# Editing a nanobody against a LuxR-type protein

The target is an HTH luxR-type domain-containing protein from Pseudomonadota.

Target sequence: MRSAVVKKLEGLERQVVFVIDDHPIVSFGLVEMVKDVAPHARIRQFSTLKEAARHAVEEFPALIITDFHLRDVQAETFIGLFETLFPEIPVLITANDEKVMGQLKRHQLERFIAFSKFTPFAKMIDLIRVGLSHANIELLQMPILSKALTHKQVEVLELIGAGHSNKEIAVLLKISVETVKGHVKDILERLKAKNRMEASIIYRHTQIQKHSMPEPSLHNN

Starting nanobody, numbered sequentially: EVQLVESGGGLVQPGGSLRLSCAASGFTLNNDYVIGWVRRAPGKGEELVARLLIVLDLTYYADSVKGRFTISADISKNTAYLQMNSLRVEDTAVYYCARWDLTLSSSLIPDIWGQGTLVTVSS

This is the structural model for those sequences.
Amino acid sequence: MRSAVVKKLEGLERQVVFVIDDHPIVSFGLVEMVKDVAPHARIRQFSTLKEAARHAVEEFPALIITDFHLRDVQAETFIGLFETLFPEIPVLITANDEKVMGQLKRHQLERFIAFSKFTPFAKMIDLIRVGLSHANIELLQMPILSKALTHKQVEVLELIGAGHSNKEIAVLLKISVETVKGHVKDILERLKAKNRMEASIIYRHTQIQKHSMPEPSLHNN
Amino acid sequence: EVQLVESGGGLVQPGGSLRLSCAASGFTLNNDYVIGWVRRAPGKGEELVARLLIVLDLTYYADSVKGRFTISADISKNTAYLQMNSLRVEDTAVYYCARWDLTLSSSLIPDIWGQGTLVTVSS
């Protein structure tokens, strides 16, 4: 189905980077650093989260670099907004570390990486490189879905994502409803999802990311 | 204490329109929340139909309802709405209002659900 070459090409073609900062000099500097790390990345600049979210309908990012202090976002809802609008996307946050560290600790999300605006350029380059590597490799190729879940669990998750009830899944897979409930429980644990709606959103994001990407040759199948 | 109460469901012919209401009580609809509609059709699972990110005034719609349904909120009435136009038989479902709290550790999961309101689209 998907060859290693196709996956690599999709990664390269899907290196869209969002830079969200209302300080033009900072935004320009971040853009230049991304170009240094990934000369072929498509970079989109926004001064607000709302503008970035509107653009994402047309072109979804593989990496976001954002100021913590955005005029349209409050500190208390920052992480929740990015989780809602950009599920599973790595986010590099430029900010005063104290507030951001408190938010990250409470959410316990590893895809949010904070750094100071006073961080030396070389270190900022390294952080951008790490973020791009994560976005290109871990989000596209080996989502936790394929390694964390058994083949049967993937089948169950696909049917959850298609909107089927546990009873319907049981009929379609010719197994008991209790067995389906067991699979759903295991899926939630392995995905660290709190309920089937979150699991469904995680799955749909994976499908949306795949569908929104430029196709290197007619959508291969 | 904290509740979402739906209303406005009923029987309607194909091509018709309905407006669902979701009255919030015990909290104020504000920038901390996402409000949305999830439906469960007979023999099917849950489908996120629409949601509104209040702070950014940004909406999401399922492909199955784009162009036909509109979500909105009237903060002064503490109420969200789903305007459903050009209804089809396949829109027949129980419609649930849901709230997501952006300040919680997992904001992808609704923390409050309404009781549901039935919409039947039939000739």

Every structure and binding effect described here is computed, not measured.

## Round 1: S106P

The binder's Ser106, in CDR3, has no lasting contact with the target. In what direction, if any, would S106P move predicted binding?

Result: It stays about where it is. The binder shifts and proline rests against the target's Thr206, but the added contact brings no clear benefit. The starting sequence remains the working design.

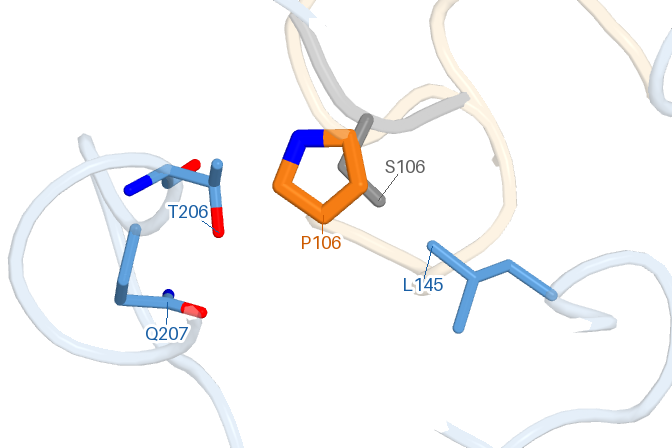
S106P near target Leu145, Thr206 and Gln207, with the old side chain gray, the new one orange and target residues blue. These views use one predicted model apiece and draw its polar contacts as dashes; only those that persist from model to model count as bonds in the text.

## Round 2: T103Y and I109K

In CDR3, Thr103 lies against the target's Glu76, while Ile109 has no regular partner. What is the binding outcome of T103Y with I109K?

Result: A predicted reduction, so both are dropped. No reliable bound arrangement emerges. Tyrosine may be too bulky beside Glu76, or a charge may suit position 109 poorly.

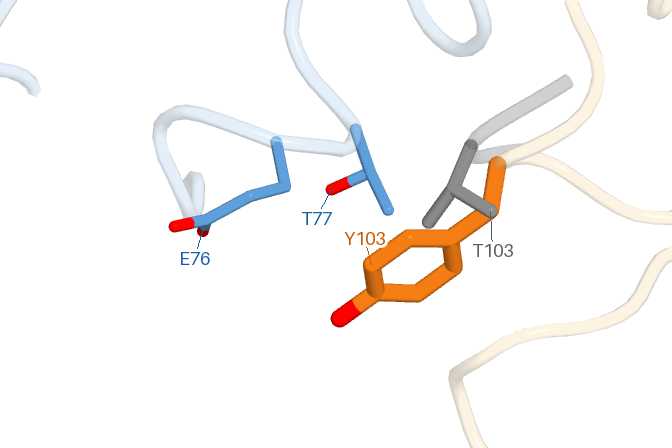
T103Y beside target Glu76 and Thr77.

## Round 3: L102I and I109E

CDR3's Leu102 nestles against Thr77, Gly80 and Leu81 on a target helix. Does L102I, paired with I109E at the noncontacting Ile109, make the association less stable?

Result: Yes, it is predicted to be far less stable, and the pair is discarded. The binder cannot be placed with confidence. Isoleucine branches closer to the backbone than leucine and may fit the helix poorly, though the new charge could also matter.

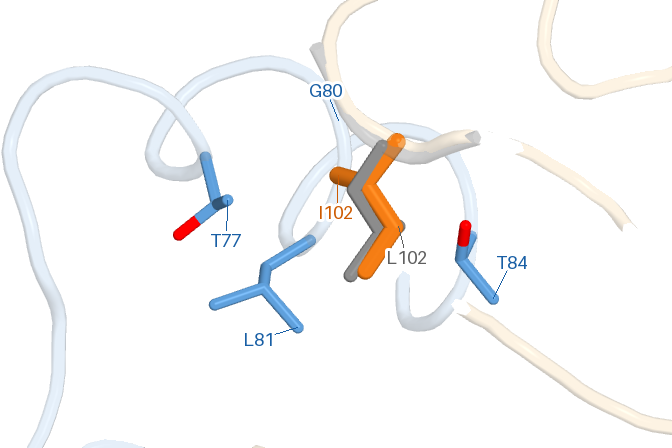
L102I, overlaid on the earlier pose, with target Thr77, Gly80, Leu81 and Thr84.

## Round 4: L102V and I109D

L102V shortens that same helix-facing side chain, and I109D puts a shorter acid in place of Ile109. How do they alter the interaction?

Result: The modelled interaction is greatly diminished, and neither edit stays. Again there is no dependable pose. Valine may fail to fill leucine's space, but its effect cannot be separated from the aspartate's.

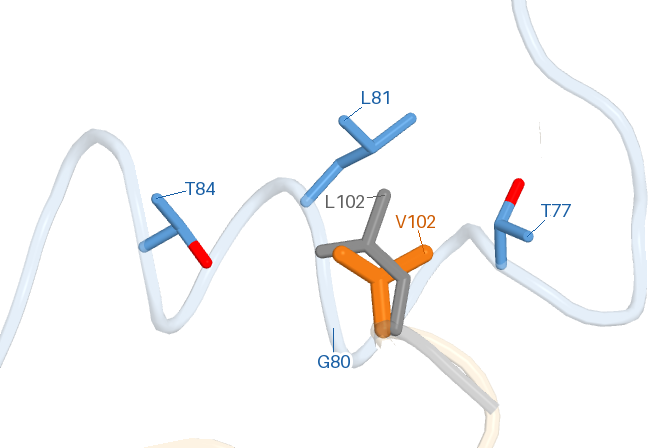
L102V, overlaid on the earlier pose, with target Thr77, Gly80, Leu81 and Thr84.

## Round 5: L53V

Leu53 in CDR2 presses against the target's Leu81, Thr84 and Leu85. Does L53V leave affinity unchanged?

Result: No, predicted affinity increases, and L53V enters the working design. Valine only grazes those residues, while the binder shifts and its framework Glu46 meets the target's Pro216. A smaller hydrophobic side chain may let the surrounding interface settle better.

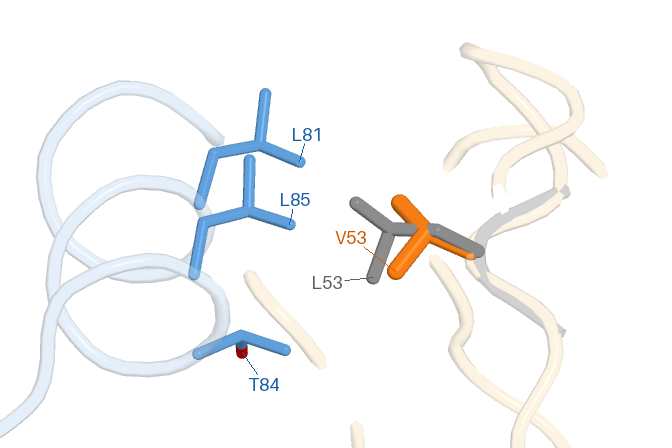
L53V facing target Leu81, Thr84 and Leu85.

## Round 6: L104I and S105P

In CDR3, Leu104 makes a backbone hydrogen bond to the target's His107, and Ser105 brushes the target's Arg106 and His107. Which way, if any, would L104I with S105P move binding?

Result: Predicted binding hardly moves, so the working design stands. Pro105 meets the target's Ile79 and His107, but Ile104 loses contact. In the shifted pose, the binder's Ser107 gives up its hydrogen bond to target Glu83, and its Glu46 and Trp113 leave target Pro216. Gains and losses plausibly cancel.

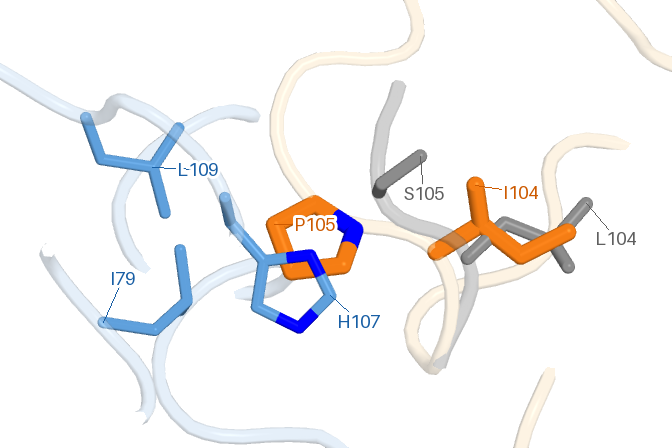
S105P and L104I near target Ile79, His107 and Leu109.

## Round 7: S105P and S107T

The binder's Ser107 hydrogen-bonds to target Glu83, and its Ser105 still skims target Arg106 and His107. What is the binding outcome of S105P with S107T?

Result: A predicted improvement, and both are carried forward. Pro105 makes a backbone hydrogen bond to target His107. Thr107 sits against target Gly80 and bonds to Glu83 through both backbone and side chain, although the binder moves and loses its contacts with Pro216. Threonine keeps serine's hydroxyl and adds a methyl group, which may improve the fit while proline steadies the loop. Neither edit is tested alone.

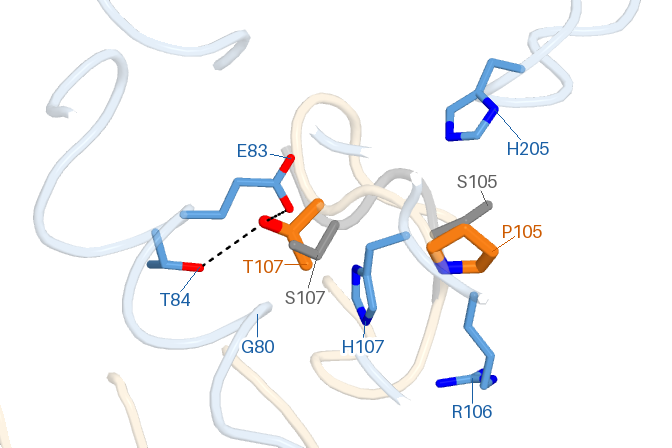
S107T and S105P among target Gly80, Glu83, Thr84 and His107.

## Round 8: R51L and L58I

In CDR2, Arg51 now leans on the target's Thr84, and Leu58 on its Lys50. Do R51L and L58I make the association less stable?

Result: Yes, computed stability falls sharply, and both are dropped. Leu51 has no lasting contact, Ile58 moves to target Ala53, and the binder's Tyr60 reaches target Leu85. Losing arginine's reach or leucine's shape may seat CDR2 less favorably.

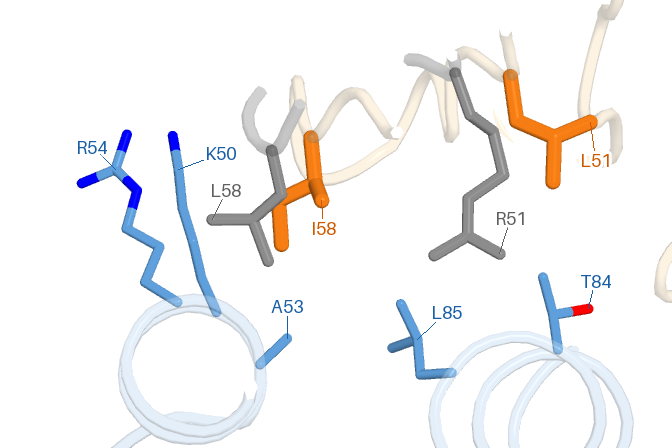
L58I and R51L with target Lys50, Ala53, Arg54, Thr84 and Leu85.

## Round 9: L102M and I109V

The binder's Leu102 still covers target Thr77, Gly80 and Leu81, and its Ile109 now touches target Ile208. How do L102M and I109V alter the interaction?

Result: The predicted interaction is diminished, so neither is kept. The pose shifts, with methionine retaining leucine's partners and valine losing Ile208. That loss, or the cost of ordering a flexible methionine, could explain the decline.

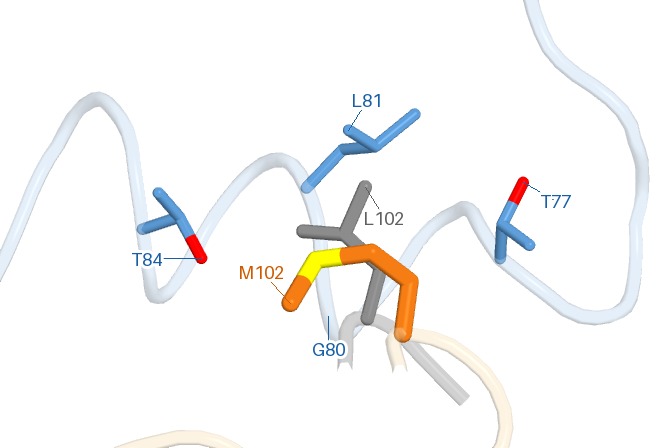
L102M against target Thr77, Gly80, Leu81 and Thr84.

## Round 10: L102I and S106I

The binder's Ser106 now lightly touches target Glu83 and His107. Does S106I, together with L102I at the helix contact, leave affinity intact?

Result: No, predicted affinity drops steeply, and the pair is set aside. There is no trustworthy pose to inspect. Another loss involving Leu102, this time with Ile109 untouched, suggests that leucine matters, although a bulky residue at 106 may also hurt.

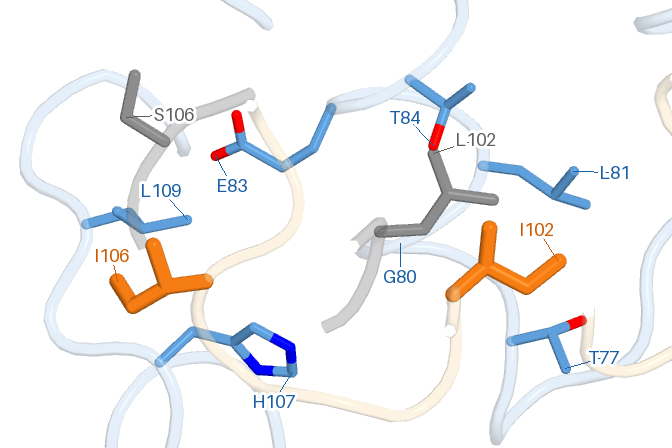
L102I and S106I near target Thr77, Gly80, Leu81, Glu83 and His107.

## Round 11: V55P and L104G

CDR2's Val55 rests on target Leu81, while CDR3's Leu104 only grazes target Arg106 and His107. In what direction, if any, would V55P with L104G move predicted binding?

Result: Upward, and both join the working design. Pro55 keeps the Leu81 contact, Gly104 has no regular partner, and a shift brings the binder's Leu56 onto Leu81 too. Proline may hold CDR2 in a useful shape, or glycine may ease CDR3 by removing a little-used side chain. The credit cannot be divided.

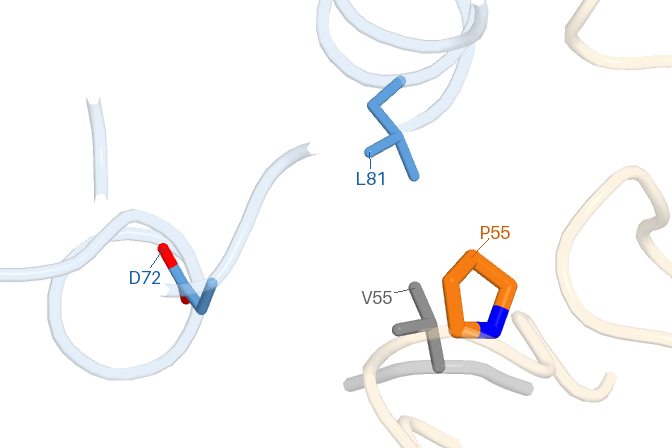
V55P beside target Asp72 and Leu81.

## Round 12: V34Y

Val34 in CDR1 makes only glancing contact with the target's Thr84. What is the binding outcome of V34Y?

Result: A large predicted reduction, so valine stays. Tyrosine lies against target Thr84 and His205, and the binder's Trp100 also reaches His205, but its Thr107 loses the backbone hydrogen bond to Glu83. The large ring probably pushes the binder out of a better position, despite adding contacts.

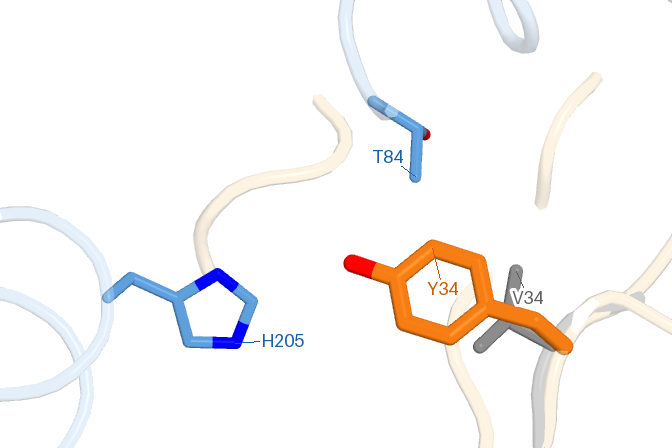
V34Y with target Thr84 and His205.

## Round 13: L56K and S106T

CDR2's Leu56 nestles among target Leu49, Asp72 and Leu81, with a backbone hydrogen bond to Lys50. CDR3's Ser106 just brushes target Glu83. Do L56K and S106T make the association less stable?

Result: Yes, it is expected to be much less stable, and both are discarded. No convincing bound arrangement appears. A charged lysine in a largely hydrophobic niche is the likelier cause, even with Asp72 nearby, but S106T cannot be cleared.

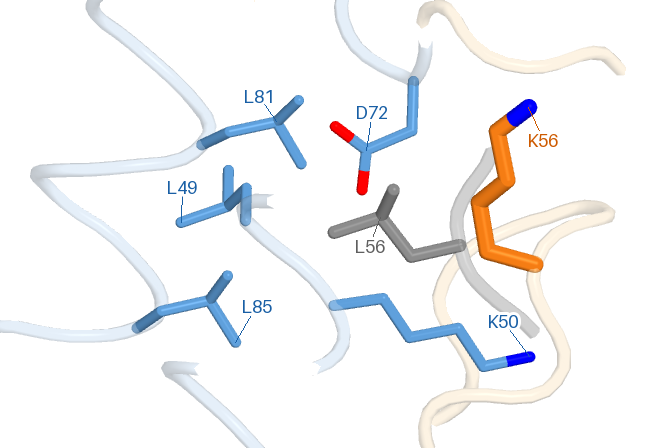
L56K, overlaid on the earlier pose, with target Leu49, Lys50, Asp72, Leu81 and Leu85.

## Round 14: L102I and P105E

The binder's Leu102 remains against target Thr77, Gly80 and Leu81, while its Pro105 no longer has a lasting contact. How do L102I and P105E alter the interaction?

Result: The computed interaction is greatly diminished, and neither is kept. Isoleucine retains the same partners and Glu105 skims target His107, but the binder shifts and Thr107 loses its backbone bond to Glu83. Altered branching at 102 or the loss of proline's rigidity may distort CDR3.

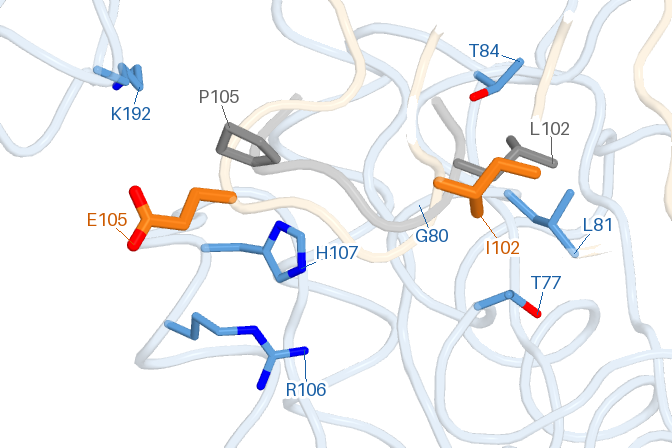
L102I and P105E near target Thr77, Gly80, Leu81, Arg106 and His107.

## What this target wants

The best design comes from round 11. It carries L53V, V55P, L104G, S105P and S107T, and is predicted to bind far better than the start, with a confidently modelled interface.

Final sequence: EVQLVESGGGLVQPGGSLRLSCAASGFTLNNDYVIGWVRRAPGKGEELVARLVIPLDLTYYADSVKGRFTISADISKNTAYLQMNSLRVEDTAVYYCARWDLTGPSTLIPDIWGQGTLVTVSS

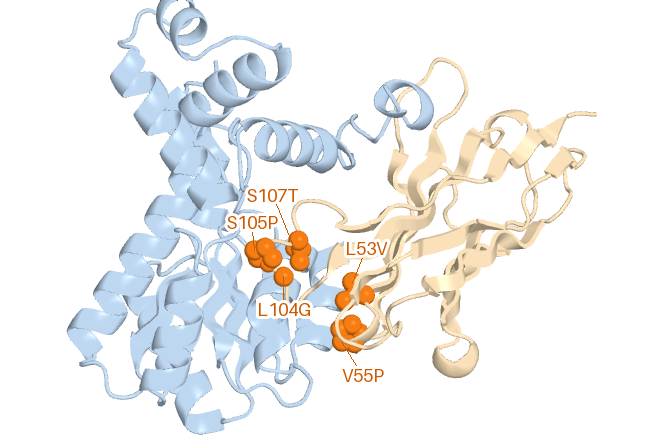
The final complex, with the target pale blue, the binder pale orange and side chains that differ from the start as orange spheres.

The predictions favor hydrophobic cover around the target's Leu81, supplied by the binder's Pro55, Leu56 and Leu102, with Leu58 alongside on target Lys50 and Leu85. Leucine looks best at 102: every replacement tried fares worse, though always with a second edit.

On the polar side, they favor small hydroxyl-bearing residues. The binder's Thr103 meets target Glu76, and its Thr107 hydrogen-bonds to target Glu83 and Thr84. Compact valines suit binder positions 34 and 53, while Gly104 and Pro105 may help through loop shape.

The predictions argue against tyrosine at 34 and, less certainly because the edits are paired, against charges at 56, 105 or 109, bulk at 103, and replacing Arg51 and Leu58 together. Extra contacts appear to be worth little when they disturb the hydrogen bonds to the target's Glu83.